Researcher: How can an antibody hold a surface where acidic side chains, which favor water, lie beside hydrophobic loops and strands? That is the problem at this site on a baseplate assembly protein from a Chloroflexota bacterium.

Target: MKNLVLPVTELPAGTRITTEGALTAQDLDDALATADPGALVALLDQHLFIAAYFRTFTVQKAGGKTTDIECIVLLFPDKAGPQAVVSGRGDAMLAFGYRPISVRQTFGDSSRAMSIDGVIRDPSGAQISVTNVRVLYALANVVVQISIQDDPKNVDPLDGVELASRELQYLRLSAPLAPPK

Starting antibody Fv: VH: DVQLQESGPSLVKPSQTLSLTCSVTGDVSKFAPWSWIRKFPGNRLEYMGFVEGNGFALYNPSLKSRISITRDTSKNQYYLDLNSVTTEDTATYYCANLNRDYWGQGTLVTVSA VL: DIVLTQSPATLSVTPGNSVSLSCRASQSVSSYLHWYQQKSHESPRLLIKYASTLESGIPSRFSGSGSGTDFTLSINSVETEDFGMYFCQQAYGFPLTFGGGTKLEIK

Co-folded model of the target and the binder:
Amino acid sequence: MKNLVLPVTELPAGTRITTEGALTAQDLDDALATADPGALVALLDQHLFIAAYFRTFTVQKAGGKTTDIECIVLLFPDKAGPQAVVSGRGDAMLAFGYRPISVRQTFGDSSRAMSIDGVIRDPSGAQISVTNVRVLYALANVVVQISIQDDPKNVDPLDGVELASRELQYLRLSAPLAPPK
Amino acid sequence: DVQLQESGPSLVKPSQTLSLTCSVTGDVSKFAPWSWIRKFPGNRLEYMGFVEGNGFALYNPSLKSRISITRDTSKNQYYLDLNSVTTEDTATYYCANLNRDYWGQGTLVTVSA
Amino acid sequence: DIVLTQSPATLSVTPGNSVSLSCRASQSVSSYLHWYQQKSHESPRLLIKYASTLESGIPSRFSGSGSGTDFTLSINSVETEDFGMYFCQQAYGFPLTFGGGTKLEIK
């Protein structure tokens, strides 16, 4: 599982891994399906979800700013589950007020790119505005969500798309993806 | 076996900040999102907003900059701050995790002079 | 905001009879509509999710139907523990919104 997740070597110098670990189906529902009762758990169960792993990163940028990145990978027995997650979760995100990002082409077998504006607290406790960009794509028997979060002035929605493209290339070149057949 | 308990003042004066704490006990993942919902006299429910496990929060636009929802994962506590209250903020306040259908018992807050 | 209109506001029923509660949305919410029950001095409890899916642990006398803008909660053979408030809630758009409620009371 951890070999499927975006490695820190694909990120700019000064990037640090902050947390990582395995996720249960309930952890995924909690993390990805906020205020959406049991929808992701049901979808994962229907498609015989196997395992998930996540890794978070802090990227140091010019001017002392930082960007938070999260990569989540879900493993299924075949390609149906990943494509169902892209479709169903993508629809739920749109319904929850996410705004689609214009992308010229689909990543992997299918993909969604979206953003939403909200708030977080900085280390001093002050509330600050952020943009969260999420790219969700299916490739063979895995689905990947890449999230990038920063001050709206510091995040270009296309940065999330670029990061997702790096993970996709990593998976194609470095990780075994085909379902056992 | 998750339990939620709201706590805070039952009476707040107009123009002050309403501050409530939700205390969570039981086995709950660090990713769990937490919402605040209030029920006005007359049984009208209003969704106030949520905070996710990573600290990302989204608020009902009707509350604008008056609202703050925060968390302390080390204490399993969630906080609601509502600034500049008026008598129209009199309600029973609930903390909840809606994707698991976990709700606190609710706490009545009255805003009066 | 998406407005949910529930009718009737109050519904009086003799235990053993069946009832239907209506929820109408101001715009399509697809199937992203949930039903909650709230009894006196209790917290809300999820009954039906996604218009028609019965939540685990909820008696089979409860059922939901509809999509788009028109939704119905049905209770076959009302029992005494069913009296209380019923709310619909949409999860199609943010902010989440609730209907004004239907009070189910003994006739």

Modeller: The structures and binding changes here all come from computation, with no laboratory measurement. HC and LC mark the antibody's heavy and light chains, each numbered sequentially; residues without these labels are the target's.

Researcher: Begin with HC F31R. In CDR-H1, HC Phe31 rests against the target's Leu23, Asp27, Ala31 and Phe54.

Modeller: The modelled interface deteriorates sharply, so the starting design remains the baseline. Arginine keeps Ala31 and forms a salt bridge with Glu70, but gives up the other contacts. Packing on Thr34 and Ala35 is lost elsewhere. In this setting, the charge pair apparently cannot compensate.

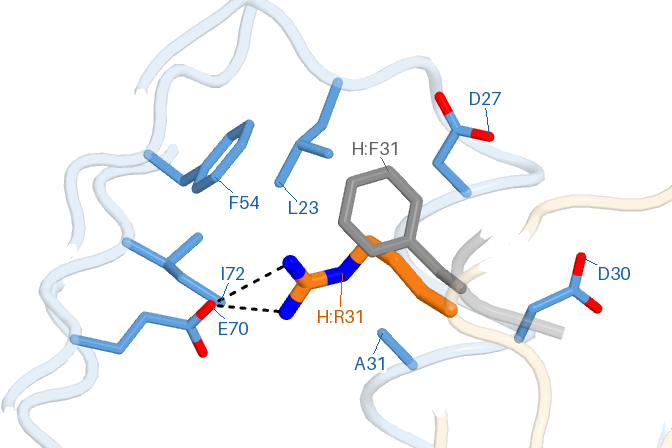
HC F31R near Leu23, Phe54 and Glu70, with the old side chain gray, the new one orange and target residues blue. Dashes in these pictures mark polar contacts in a single prediction; the text goes by what most predictions agree on, which may be fewer bonds.

Researcher: What about HC L58K, in CDR-H2? The leucine only grazes Ile116, Asp117 and Gly118.

Modeller: Predicted affinity rises, and this becomes the baseline. Lysine lies against Ile116 and hydrogen-bonds to the Asp117 backbone, probably benefiting from its combination of hydrocarbon stem and polar tip. Elsewhere, LC Tyr32 engages Asp91 and LC Lys49 pairs with Asp36, although the Thr34 and Ala35 packing again disappears.

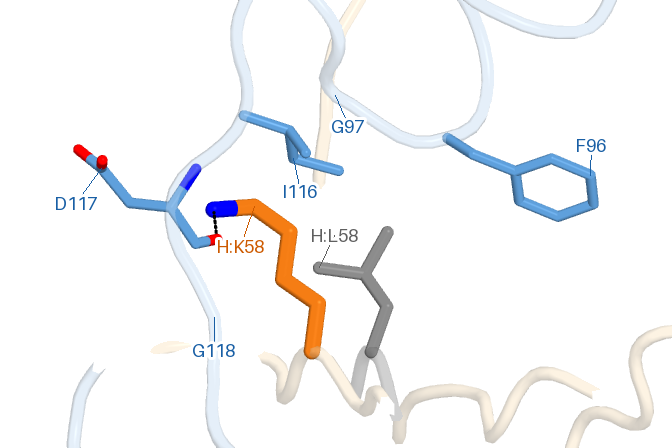
HC L58K beside Ile116, Asp117 and Gly118.

Researcher: And HC F31R on this baseline, where the phenylalanine touches Leu23, Asp27 and Ala31?

Modeller: Now it is predicted to be neutral, and is not adopted. Arginine again meets Ala31 and Glu70, with nothing lost elsewhere. Its cost seems to depend on context, perhaps because the phenylalanine no longer has a Phe54 contact to surrender.

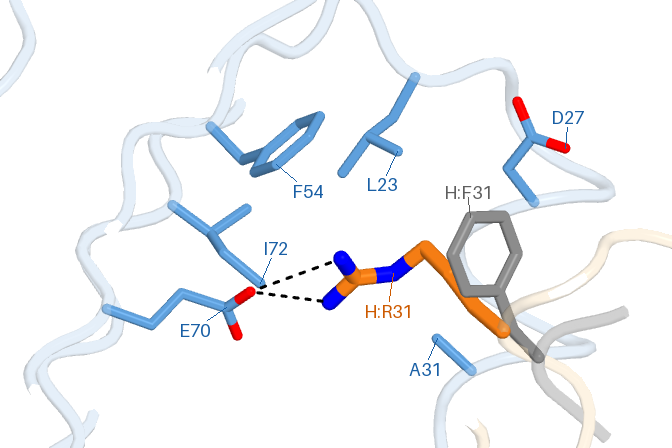
HC F31R among Leu23, Ala31 and Glu70.

Researcher: Take HC F31R + LC S31N + LC Y32R. HC Phe31 sits as before. In CDR-L1, LC Ser31 has no lasting partner, while LC Tyr32 touches and hydrogen-bonds to Asp91.

Modeller: The modelled interface improves, and all three carry forward. HC Arg31 pairs with Glu70, and LC Asn31 stays unengaged. LC Arg32 lies against Asp91 and Ala92 and takes over the Asp36 salt bridge from LC Lys49. HC Asn99 and LC Lys49 gain hydrogen bonds to the target backbone. Positive charge plausibly suits these acidic patches, but no single replacement can be credited.

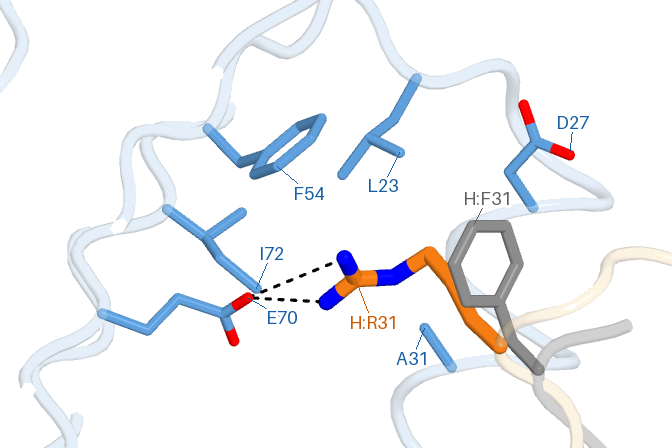
HC F31R with Asp27, Ala31 and Glu70.

Researcher: What does HC E52S do? This CDR-H2 glutamate just brushes Tyr98.

Modeller: It is predicted to be beneficial and joins the baseline. Serine hardly reaches Phe96, but HC Leu98 regains Ala35, HC Asn99 bonds to the Asp36 backbone, and LC Lys49 settles against Pro37. A small, uncharged side chain may let the neighboring loops seat better.

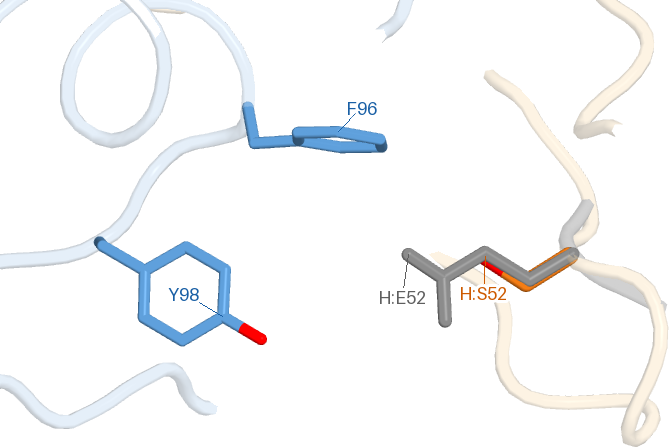
HC E52S near Phe96 and Tyr98.

Researcher: Consider HC A57Y + LC Q89N + LC L96T. HC Ala57 shares a backbone hydrogen bond with Val119. In CDR-L3, LC Gln89 skims Ala35, and LC Leu96 contacts Ala35 and Ala95.

Modeller: Predicted affinity falls steeply. Tyrosine keeps the backbone bond and adds packing on Val119 and Ile120, while asparagine still skims Ala35. However, threonine loses Ala95, and HC Lys58 loses its Asp117 bond. These losses may outweigh the gain, though the replacements' effects cannot be separated.

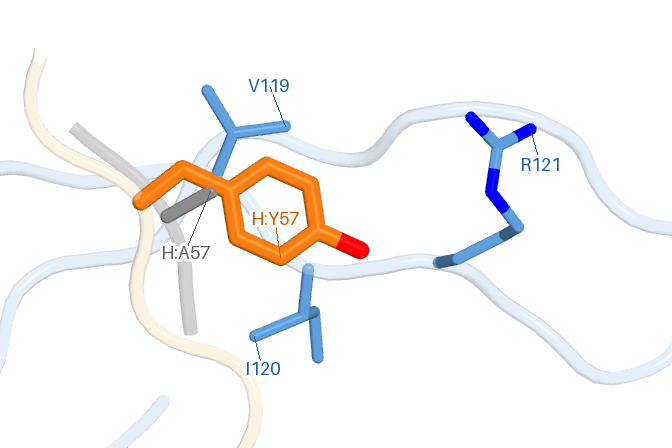
HC A57Y alongside Val119, Ile120 and Arg121.

Researcher: How about HC S52L + LC Y92S + LC F94R? HC Ser52 grazes Phe96, LC Tyr92 meets Leu94, and LC Phe94 covers Phe96 and Gly97.

Modeller: That design is much less likely to bind, by the model. Leucine reaches Phe96, but serine has no stable partner and arginine only brushes Thr34 and Ala35. The antibody shifts and loses the Val119 backbone bond. Removing both CDR-L3 rings may take away an anchor, though the leucine could contribute too.

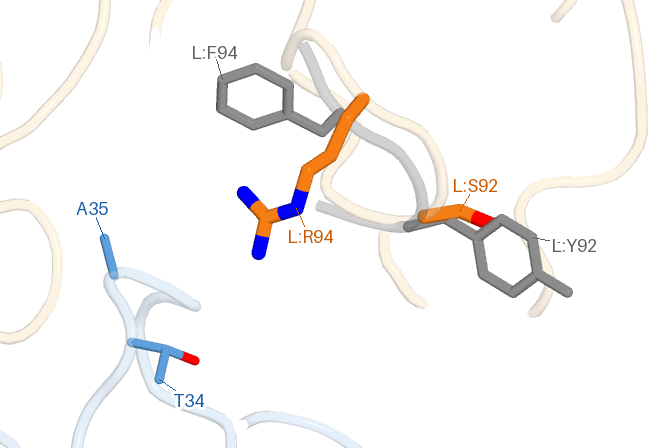
LC F94R + LC Y92S near Thr34 and Ala35, with the old binder laid onto the new pose.

Researcher: In CDR-H3, HC Leu98 sits against Ala35. What happens with HC L98F?

Modeller: It is predicted to be harmful. Phenylalanine leaves Ala35 and scarcely meets Pro37, while HC Asn99 loses its Asp36 backbone bond. The rigid ring probably fits this loop less well than leucine.

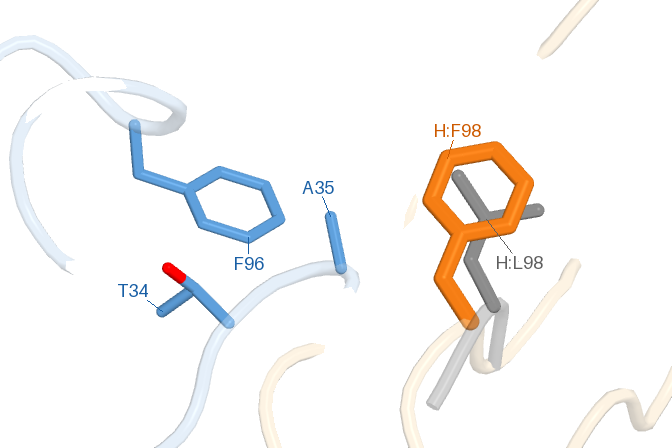
HC L98F near Thr34, Ala35 and Phe96.

Researcher: And HC F50N, where the CDR-H2 ring lies against Phe96?

Modeller: The modelled interface deteriorates. Asparagine makes only glancing contact with Phe96, and some LC contacts with Pro37 disappear. A small polar group is probably a poor substitute for packing between aromatic rings.

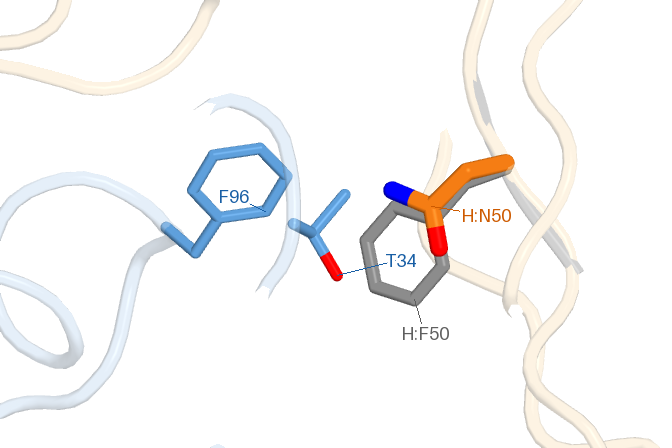
HC F50N beside Thr34 and Phe96.

Researcher: HC Asn99 hydrogen-bonds to the Asp29 side chain and the backbones of Asp29 and Asp36. How does HC N99I fare?

Modeller: Predicted affinity falls. Isoleucine touches Thr34, but its side chain cannot form hydrogen bonds, which likely explains the cost. Neighboring contacts with Ala35 also go.

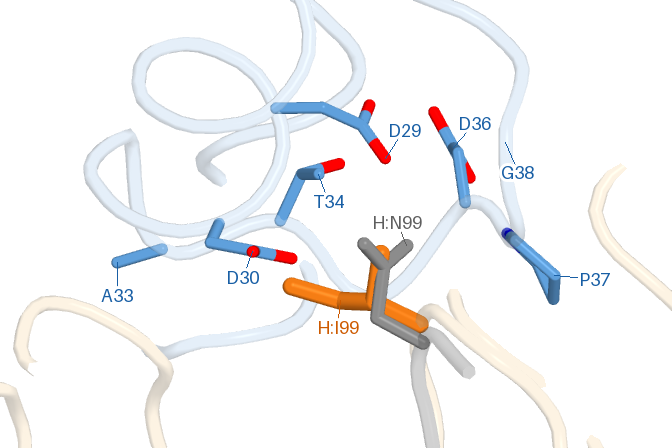
HC N99I among Asp29, Thr34 and Asp36.

Researcher: This round is HC F56W. The CDR-H2 phenylalanine spans Ile116, Asp117, Gly118 and Val130.

Modeller: It is predicted to be strongly deleterious. Tryptophan keeps Ile116 and Val130, reaches Asn132 and hydrogen-bonds to Gln149, yet leaves Asp117 and Gly118. HC Pro33 also loses Phe96. The larger ring may sit poorly on these strands and disturb its neighbors.

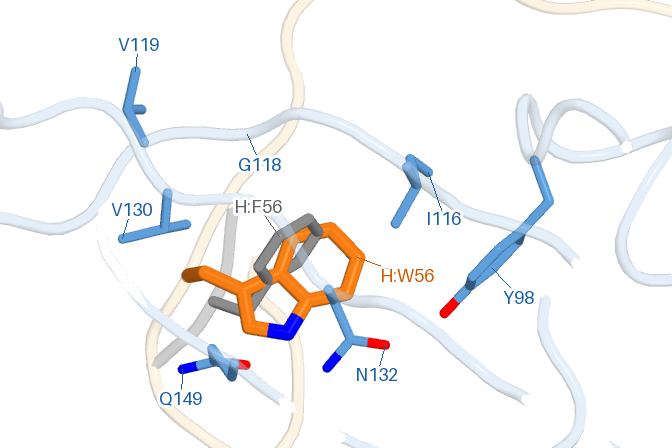
HC F56W with Ile116, Val130, Asn132 and Gln149.

Researcher: Next door, HC Gly55 lightly touches Val119 and Ile120. What about HC G55L?

Modeller: By the model, this design is less likely to bind. Leucine merely skirts those residues and Arg121. HC Tyr59 gains a bond to Gln127, while LC Tyr50 loses Pro37. The contacts offer no clear explanation; the loop may need glycine's backbone freedom.

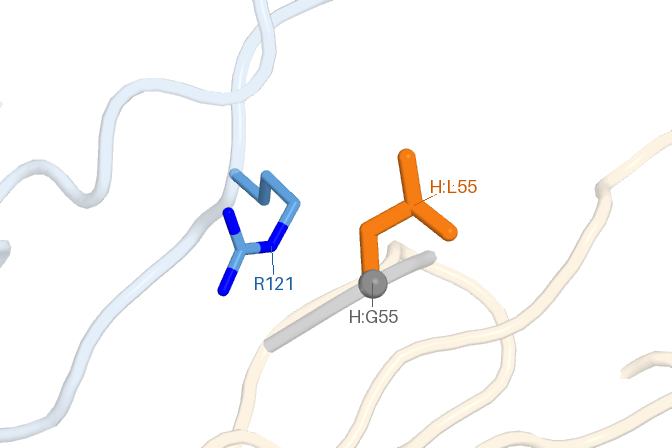
HC G55L near Arg121.

Researcher: And HC N54T, where the asparagine is just within reach of Gln149?

Modeller: It is predicted to be harmless, with no clear gain, so the baseline stands. Threonine finds no persistent partner, suggesting that this position contributes little.

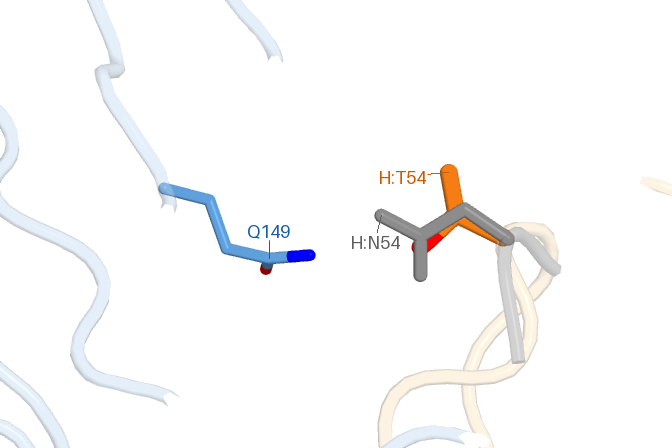
HC N54T near Gln149.

Researcher: Take HC F56I + LC R32Y + LC F94W. HC Phe56 covers Ile116 through Gly118 and Val130. LC Arg32 pairs with Asp36 and touches Asp91 and Ala92, while LC Phe94 meets Phe96 and Gly97.

Modeller: The modelled interface deteriorates greatly. Isoleucine trades Ile116 and Asp117 for Asn132 and Gln149, tyrosine retains only Asp91, and tryptophan keeps the old partners. Altered strand packing and the missing salt bridge are both plausible causes.

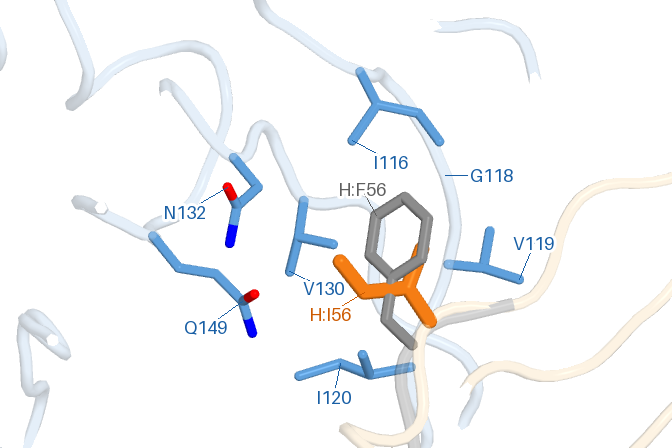
HC F56I among Ile116, Gly118, Val130 and Asn132.

Researcher: What of HC R31K + HC K58L + LC R32K? HC Arg31 contacts Ala31 and Glu70. HC Lys58 meets Gly97, Ile116 and the Asp117 backbone, and LC Arg32 sits as just described.

Modeller: The combination is predicted to be harmful. Both new lysines keep the salt bridges, and HC Lys31 adds Leu23 and Phe54. But LC Lys32 loses Asp91 and Ala92, and HC Leu58 makes only faint contact, without the backbone bond. That reversal of an earlier gain probably contributes.

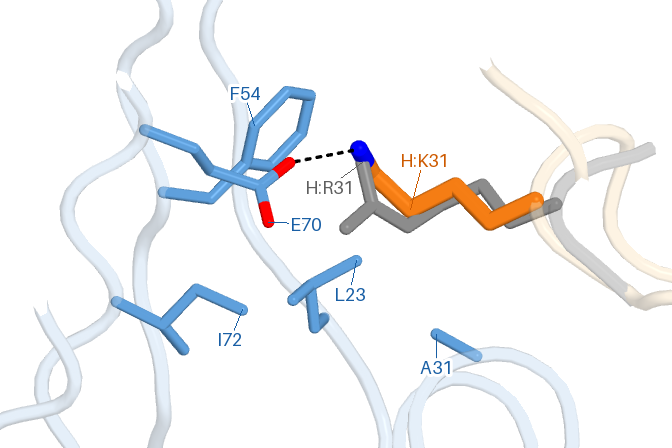
HC R31K beside Leu23, Phe54 and Glu70.

Researcher: Consider HC A57F + HC N99Y + LC Y50V. HC Ala57 bonds to the Val119 backbone, and HC Asn99 to Asp29 and Asp36. In CDR-L2, LC Tyr50 hydrogen-bonds to Asp36 and lies across it, Pro37 and Ala39.

Modeller: Predicted affinity falls sharply. The model cannot place the antibody reliably, so the new contacts are unknown. Added bulk and lost hydrogen bonding are only possible explanations.

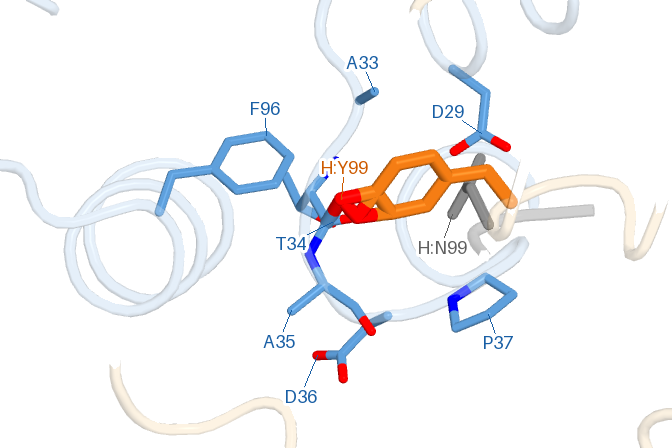
HC N99Y with Asp29, Asp36 and Pro37.

Researcher: Which design comes out best overall?

Modeller: The one carrying HC F31R + HC E52S + HC L58K + LC S31N + LC Y32R. By the model, it is far more likely to bind than the start, and its interface is confidently predicted.

Final design: VH: DVQLQESGPSLVKPSQTLSLTCSVTGDVSKRAPWSWIRKFPGNRLEYMGFVSGNGFAKYNPSLKSRISITRDTSKNQYYLDLNSVTTEDTATYYCANLNRDYWGQGTLVTVSA VL: DIVLTQSPATLSVTPGNSVSLSCRASQSVSNRLHWYQQKSHESPRLLIKYASTLESGIPSRFSGSGSGTDFTLSINSVETEDFGMYFCQQAYGFPLTFGGGTKLEIK

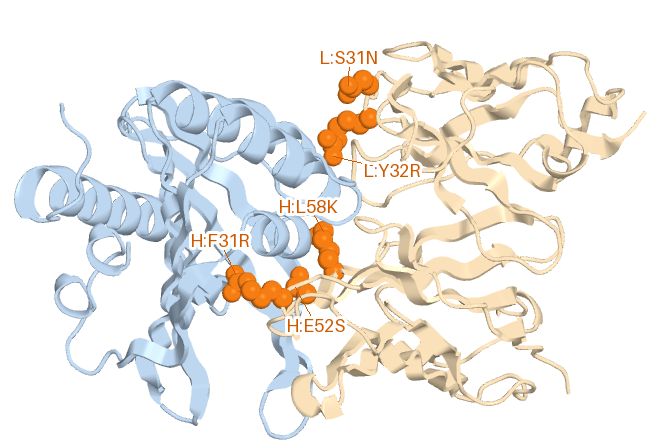
The whole final complex, with the target pale blue, the binder pale orange and side chains that differ from the start as orange spheres.

Researcher: So what does this target want from a binder?

Modeller: The predictions favor positive side chains that also pack: HC Lys58 by Ile116 and the Asp117 backbone, and LC Arg32 between Asp36 and Asp91, though the latter's support comes only from combinations. HC Arg31 reaches Glu70 but shows no benefit alone.

They also favor aromatic rings against Phe96, from HC Phe50 and probably LC Phe94. On the strands, they favor HC Phe56 beside the backbone bond from HC Ala57 to Val119. From Asp29 to Pro37, the preferred arrangement combines HC Leu98 packing with HC Asn99 hydrogen bonds. Small residues suit HC Ser52 and HC Gly55.

They argue against enlarging HC Gly55, HC Phe56 or HC Leu98, removing the rings around Phe96, or making HC Asn99 hydrophobic. At this site, a new contact often fails to repay the ones it displaces.